The target is a Cro/C1-type helix-turn-helix DNA-binding domain protein from Clostridia. Its site is a mostly helical surface where a hydrophobic patch lies among charged side chains.

Target sequence: MENKMSETIKLVMVKRDMNGKDIADALGCSTQAVYANFKKNAWNETQLRKIAEKLNCELEIGFKLKDTDERF

Starting nanobody, numbered sequentially: QVQLVESGGGLVQAGGSLRLSCAASGFSLSDFDTAWFRRAPGKEREFVAAIFWKDGTLFYTDSVKGRFTISRDHAKNTVSLQMNSLRPEDTAVYYCAAFTYRFLSSNDKTYWGQGTRVTVSA

This is the structural model for those sequences.
Amino acid sequence: MENKMSETIKLVMVKRDMNGKDIADALGCSTQAVYANFKKNAWNETQLRKIAEKLNCELEIGFKLKDTDERF
Amino acid sequence: QVQLVESGGGLVQAGGSLRLSCAASGFSLSDFDTAWFRRAPGKEREFVAAIFWKDGTLFYTDSVKGRFTISRDHAKNTVSLQMNSLRPEDTAVYYCAAFTYRFLSSNDKTYWGQGTRVTVSA
């Protein structure tokens, strides 16, 4: 039900024909560290910005207030 | 030999239905995430639908939501795409993909099928 960032990243990687080494290169870490992040679904915003640049996509992060629909 | 083979494509009139199937041989889909992509003439492959291995999470591109259903049959080692209310813009070669993030080596690999052609006439 909740969209996980790891699943979204994998789909874009499939679209771009990229693998875990490409992500590791973008983040400056080992492929094992990348796989740990996938497993934990644990990505910080700095990592997401680097991944988005590597995958040639825009990163969209924000908040929508449930009571007023205001977006930030 | 590791292989994905799509089937079920064909010619159908708008509003009709088709069911695509993708059979894996040489490996089990149980450990893989799976997706359908499509390529219309003169265009790049685009995402259609995915089902993720671990918890069965489903993703659909907006243009197919409510019309297409992705599913897996573990006993048959297949992933399927039920396509209803087909439109001419759904005309494409449809590809099955299997992928995983669990490789401990430096090489992740996406397995692709050869594709099955779907033509939707007005």
């Amino acid at each position: 039900m909740e969209n996980k960032m790891s699943e979204t990243i994998k789909l874009v990687m499939v679209k771009r024909d990229m693998n875990g080494k490409d992500i590791a290169d973008a983040l400056g870490c080992s492929t094992q560290a990348v796989y740990a992040n996938f497993k934990k679904n644990a990505w910080n915003e700095t990592q997401l910005r680097k991944i988005a640049e590597k995958l040639n996509c825009e990163l969209e992060i924000g908040f929508k207030l449930k009571d007023t629909d205001e977006r930030f | 030999q590791v292989q994905l083979v799509e089937s079920g494509g064909g010619l159908v009139q708008a509003g009709g239905s088709l069911r695509l199937s993708c059979a894996a041989s040489g490996f089990s889909l149980s450990d893989f995430d799976t997706a359908w992509f499509r390529r219309a003439p003169g265009k790049e492959r685009e995402f259609v639908a995915a089902i993720f291995w671990k918890d069965g999470t489903l993703f659909y591109t907006d243009s197919v939501k409510g019309r297409f259903t992705i599913s897996r049959d573990h006993a048959k080692n297949t992933v399927s795409l039920q396509m209803n209310s087909l439109r001419p813009e759904d005309t494409a070669v449809y590809y099955c993909a299997a992928f995983t993030y669990r490789f401990l080596s430096s090489n992740d690999k996406t397995y692709w099928g050869q594709g099955t052609r779907v033509t939707v006439s007005a």

All structures and effects on binding here were computed, not measured. Initially, the binder's framework, CDR2 and CDR3 covered target Leu11 and Val14, with CDR2 also reaching target Glu7 and CDR3 reaching target Tyr35. Each variant was made from the best binder so far, the template.

Under phenylalanine 52 to tyrosine in CDR2, with phenylalanine 99 to tryptophan and tyrosine 101 to glutamine in CDR3, predicted affinity moved downward. Tyr52 hydrogen-bonded to target Glu7, but the mutated positions lost their packing on target Lys10, Leu11, Phe38 and Lys39. The pose shifted and salt bridges broke, which new contacts from binder Phe103 apparently could not offset.

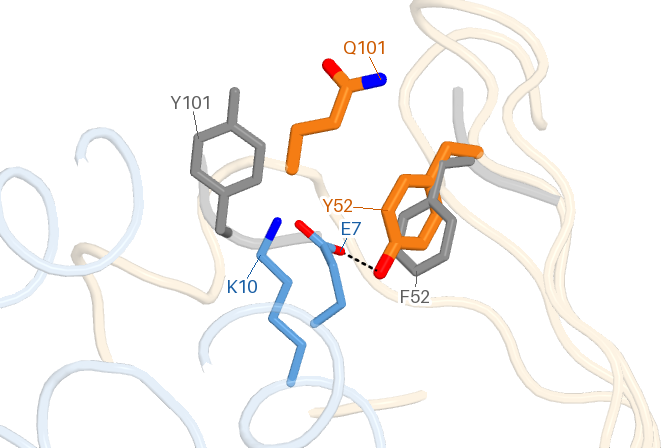
Phenylalanine 52 to tyrosine and tyrosine 101 to glutamine, old side chains gray and new orange, with target Glu7 and Lys10 in blue. In every panel, a dashed line is a polar contact in that particular model; the discussion ignores those that don't recur across predictions.

The model's output for alanine 50 to tryptophan in CDR2, plus phenylalanine 103 to isoleucine and serine 105 to glutamate in CDR3, was severely impaired binding. No reliable pose emerged. Ala50 had sat against target Leu11, where tryptophan may not fit, though the other mutations could have contributed.

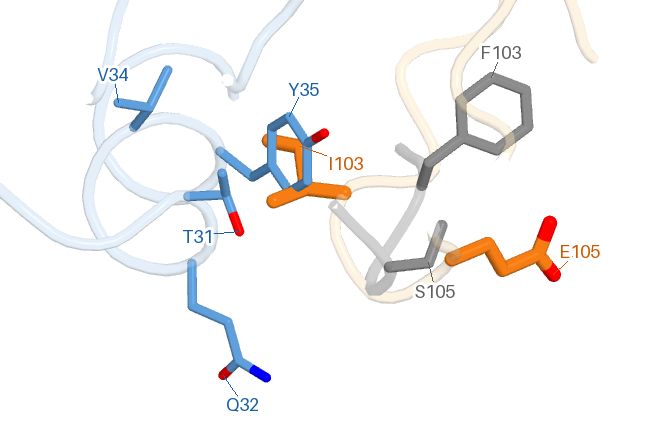
Phenylalanine 103 to isoleucine and serine 105 to glutamate, near target Gln32 and Tyr35.

Alanine 50 to methionine, serine 105 to glutamine and CDR3's aspartate 108 to leucine were expected to weaken binding greatly. The binder could not be placed confidently. Position 50 had again grown, and leucine could not supply Asp108's hydrogen bonds to target Tyr35 and the Gly20 backbone.

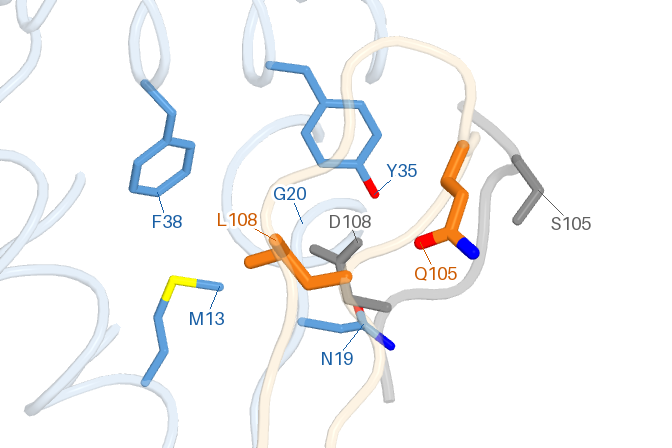
Aspartate 108 to leucine and serine 105 to glutamine, with target Gly20 and Tyr35.

My read on the prediction for phenylalanine 103 to serine with aspartate 108 to serine: probably no real difference, so the template stayed. Phe103 had only grazed target Tyr35, leaving little to lose. Ser108 gave up the aspartate's hydrogen bonds and just brushed target Asn19, suggesting those bonds were dispensable in this setting.

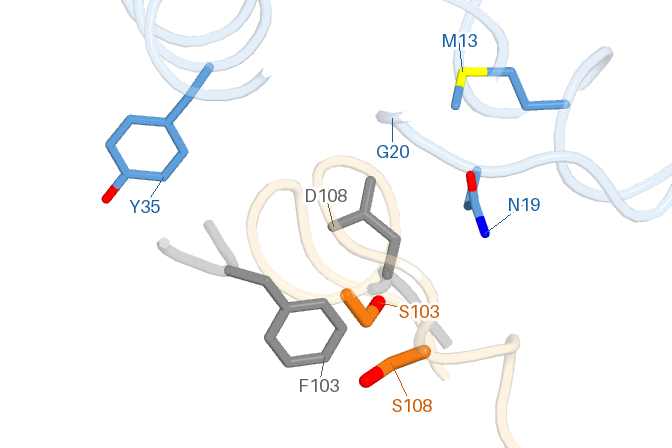
Aspartate 108 and phenylalanine 103 each to serine, with target Asn19, Gly20 and Tyr35.

Per the model, binding after phenylalanine 52 to tyrosine and aspartate 108 to glutamate fell far below the template's. No dependable pose remained to explain it. Both mutations look conservative, but a hydroxyl near target Leu11 or a longer acid beside target Gly20 may have fitted poorly.

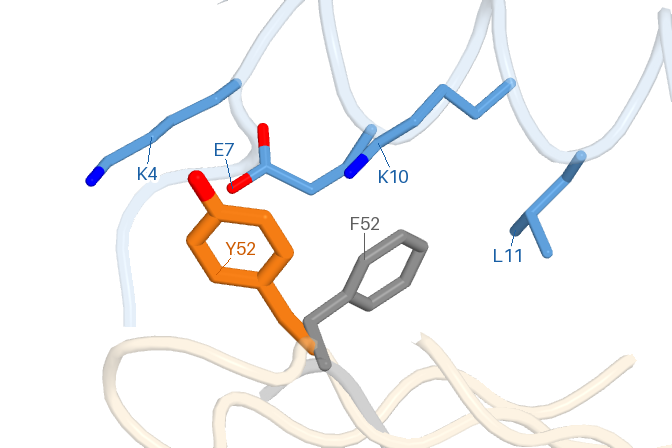
Phenylalanine 52 to tyrosine, with target Glu7, Lys10 and Leu11.

The CDR3 variant with arginine 102 to serine and leucine 104 to glutamate was a keeper, predicted to bind better, and became the template. Contacts hardly explained this: Ser102 skimmed target Tyr35, while neither the old Arg102 nor the new Glu104 had a steady partner. A less positive loop may have suited this lysine-rich site.

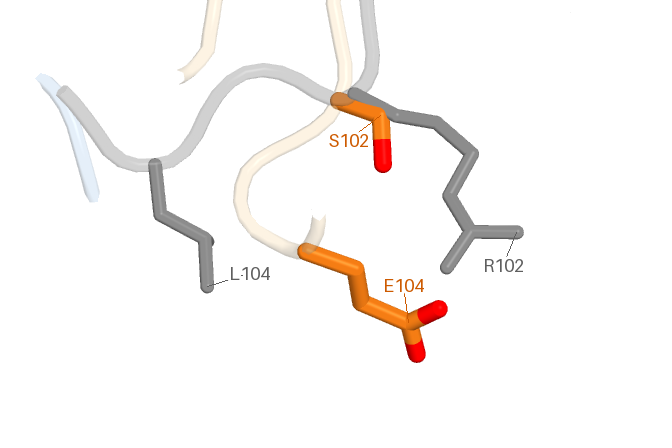
Leucine 104 to glutamate and arginine 102 to serine, with no target residue near enough to draw.

With phenylalanine 99 to leucine, tyrosine 101 to arginine and threonine 110 to serine, all in CDR3, computed affinity dropped sharply. The pose became uncertain. The two rings had covered target Lys10, Leu11, Met13 and Val14, so lost packing and a positive charge beside that lysine were plausible causes.

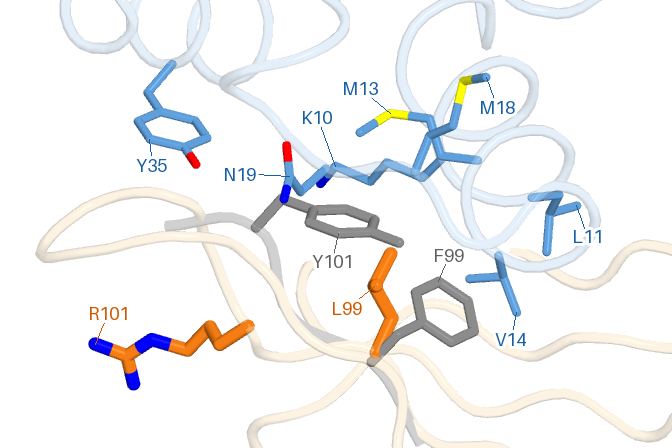
Tyrosine 101 to arginine and phenylalanine 99 to leucine, with target Lys10, Leu11 and Val14.

For aspartate 55 to asparagine in CDR2 and asparagine 107 to tryptophan in CDR3, the model returned impaired binding. Asn55 replaced a like-charge encounter with target Glu7 by a hydrogen bond, but surrendered the salt bridge to target Lys4. Trp107 found no lasting contact, and either mutation could have been responsible.

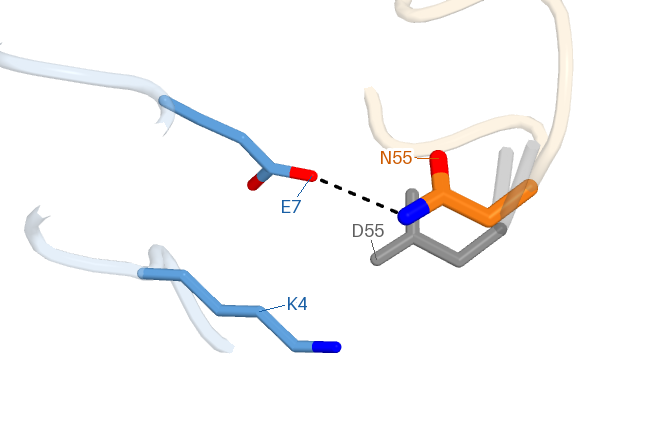
Aspartate 55 to asparagine, with target Lys4 and Glu7.

Phenylalanine 52 to glutamine with aspartate 55 to threonine was expected to weaken binding substantially. Gln52 hydrogen-bonded to target Glu7 but left target Lys10 and Leu11, and Thr55 lost the salt bridge. As with tyrosine, a polar contact seemed a poor trade for Phe52's packing.

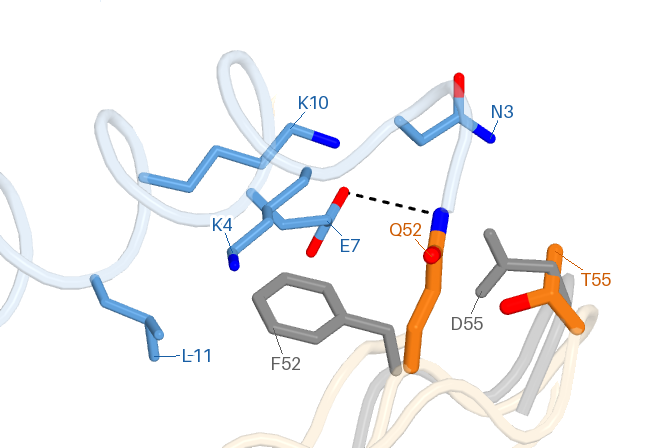
Phenylalanine 52 to glutamine and aspartate 55 to threonine, with target Lys4, Glu7 and Leu11.

I read the prediction for alanine 50 to serine, phenylalanine 52 to asparagine and phenylalanine 59 to glutamate as a probable large loss in affinity. No convincing complex formed. All three CDR2 residues had touched target Leu11, and making them polar presumably dismantled its hydrophobic surroundings.

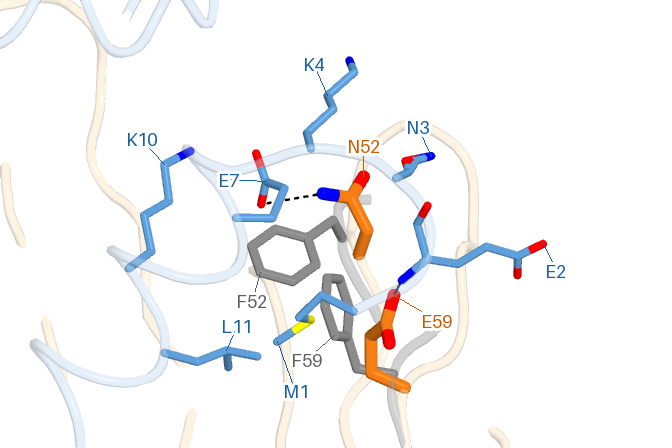
Phenylalanine 59 to glutamate and phenylalanine 52 to asparagine, with target Glu7 and Leu11.

After phenylalanine 59 to lysine and threonine 110 to glutamate, modelled binding moved steeply downward. Lys59 still lay against target Glu7 and Leu11 and added hydrogen bonds to target Asn3 and Thr8. However, Glu110 approached the like-charged target Asp17, and binder Phe52 slipped off target Lys10. Repulsion, loss of the ring, or both may have outweighed the new bonds.

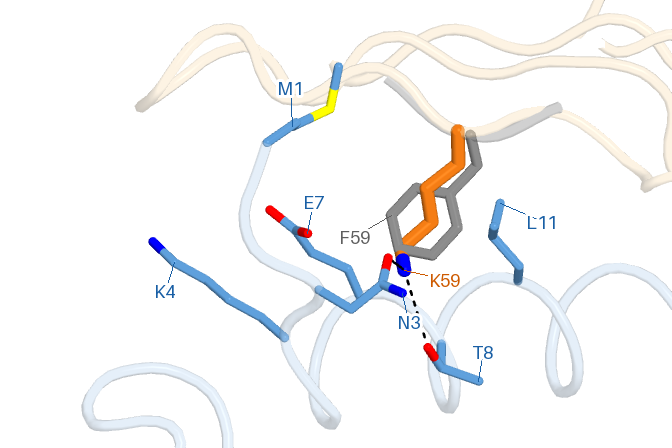
Phenylalanine 59 to lysine, with target Asn3, Glu7, Thr8 and Leu11.

The variant combining tyrosine 101 to phenylalanine with phenylalanine 103 to alanine was predicted to bind better and took over as template. Phe101 kept target Lys10, Met13 and Val14 and added Asn19, suggesting the hydroxyl was unnecessary on this largely nonpolar patch. Ala103 still reached target Tyr35. Binder Glu104 gained a salt bridge to target Lys39, while Asp55 lost its bridge to target Lys4.

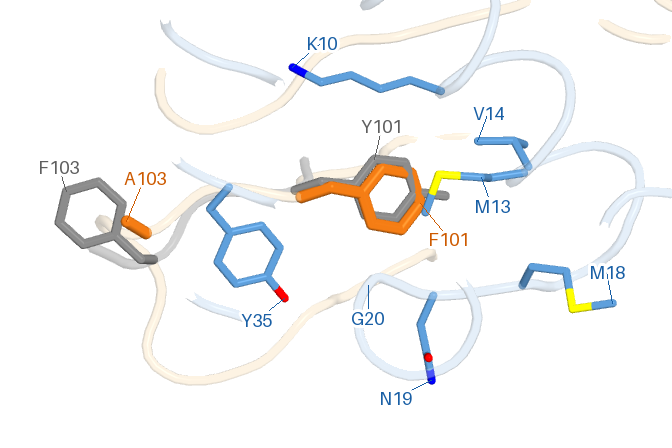
Tyrosine 101 to phenylalanine and phenylalanine 103 to alanine, with target Met13, Val14, Asn19 and Tyr35.

Under lysine 54 to aspartate and glycine 56 to aspartate in CDR2, predicted affinity declined. Neither position had held the target, and Asp54 now only grazed target Lys4. Salt bridges returned elsewhere, but binder Thr57 and Phe59 came off target Lys4, and Phe99 off target Leu11. That packing may have mattered more.

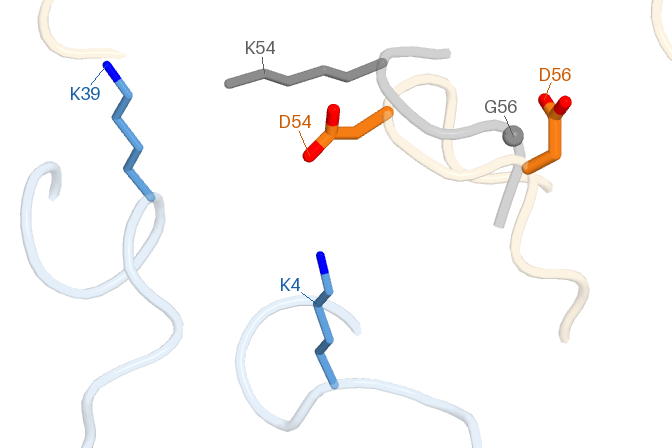
Lysine 54 and glycine 56 each to aspartate, with target Lys4 and Lys39.

Model output for tryptophan 53 to alanine and threonine 57 to arginine in CDR2 was essentially unaltered binding, and neither was kept. Thr57 had simply rested on target Lys4, whereas Arg57 added salt bridges to target Glu2 and Glu7 and a hydrogen bond to the Asn3 backbone. Position 53 made no steady contact either way, so the contacts left the lack of gain unexplained.

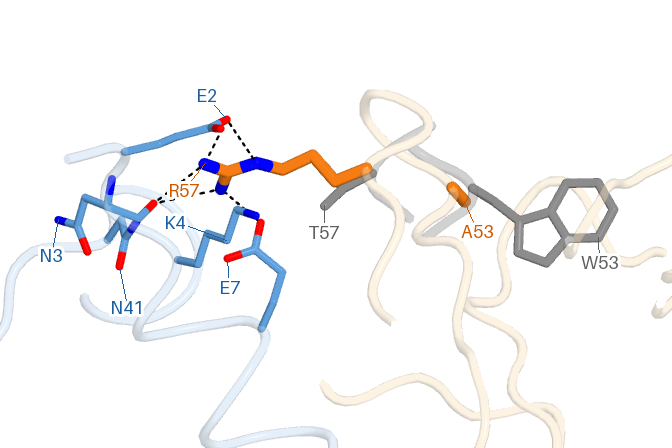
Threonine 57 to arginine and tryptophan 53 to alanine, with target Glu2, Asn3 and Glu7.

Threonine 57 to arginine, with serine 106 to glycine and asparagine 107 to glycine in CDR3, was expected to improve binding, and all three entered the template. Arg57 again engaged target Glu7 and the Asn3 backbone. The glycines made almost no contact but may have let the loop settle, since binder Phe101 reached target Phe38 and Asp108 gained a backbone hydrogen bond to target Tyr35. No single mutation could be credited.

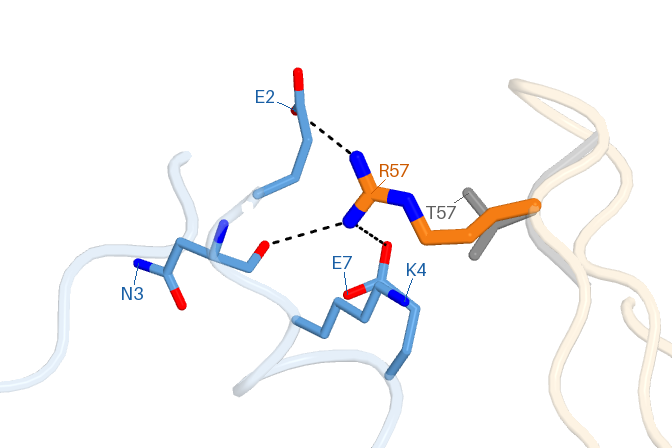
Threonine 57 to arginine, with target Asn3, Lys4 and Glu7.

My read on the modelling of alanine 103 to methionine, glutamate 104 to tyrosine and aspartate 108 to tryptophan: probably a loss in affinity. Met103 packed against target Gln32 and Tyr35, but the salt bridge to target Lys39 and Asp108's hydrogen bonds disappeared. Trp108 took over target Lys10, Met13 and Val14 from binder Phe101, apparently displacing existing packing more than adding to it.

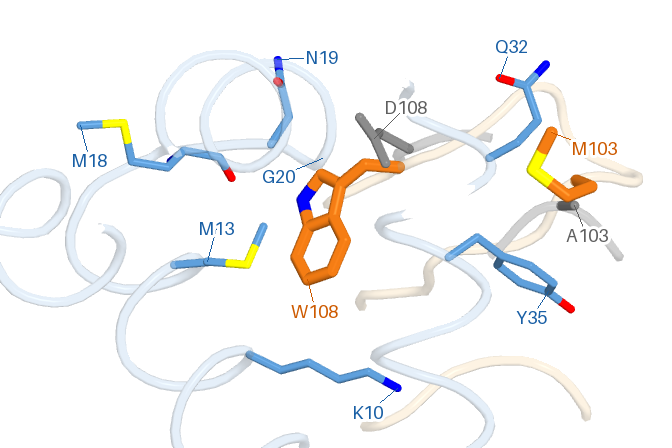
Aspartate 108 to tryptophan and alanine 103 to methionine, with target Lys10, Met13, Gln32 and Tyr35.

The best design carried Arg57, Phe101, Ser102, Ala103, Glu104, Gly106 and Gly107, and was predicted to bind far better than the starting nanobody.

Its sequence: QVQLVESGGGLVQAGGSLRLSCAASGFSLSDFDTAWFRRAPGKEREFVAAIFWKDGRLFYTDSVKGRFTISRDHAKNTVSLQMNSLRPEDTAVYYCAAFTFSAESGGDKTYWGQGTRVTVSA

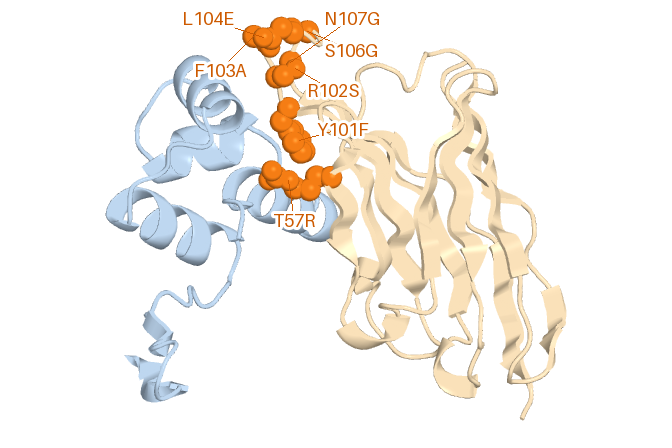
The whole final complex, target pale blue and binder pale orange, with mutated side chains as orange spheres.

Overall, the predictions favored hydrophobic cover for target Leu11 and Val14. In the binder, that meant a small Ala50 and phenylalanines at 52, 59, 99 and 101, supported by the unmutated framework residues Phe37, Phe47 and Trp112. Around this core they favored complementary polar groups: Arg57 facing target Glu7, Glu104 facing target Lys39, and Asp108 hydrogen-bonding to target Gly20 and Tyr35, although serine was tolerated there in one variant. Small residues at binder positions 102, 103, 106 and 107 accompanied the gains.

The predictions went against variants with bulk at binder position 50, polar replacements for the core rings, larger residues at 108, or added acids at 54, 56 and 110. Since mutations always came in groups, these preferences are inferences, but new hydrogen bonds repeatedly failed to rescue variants that had lost core packing.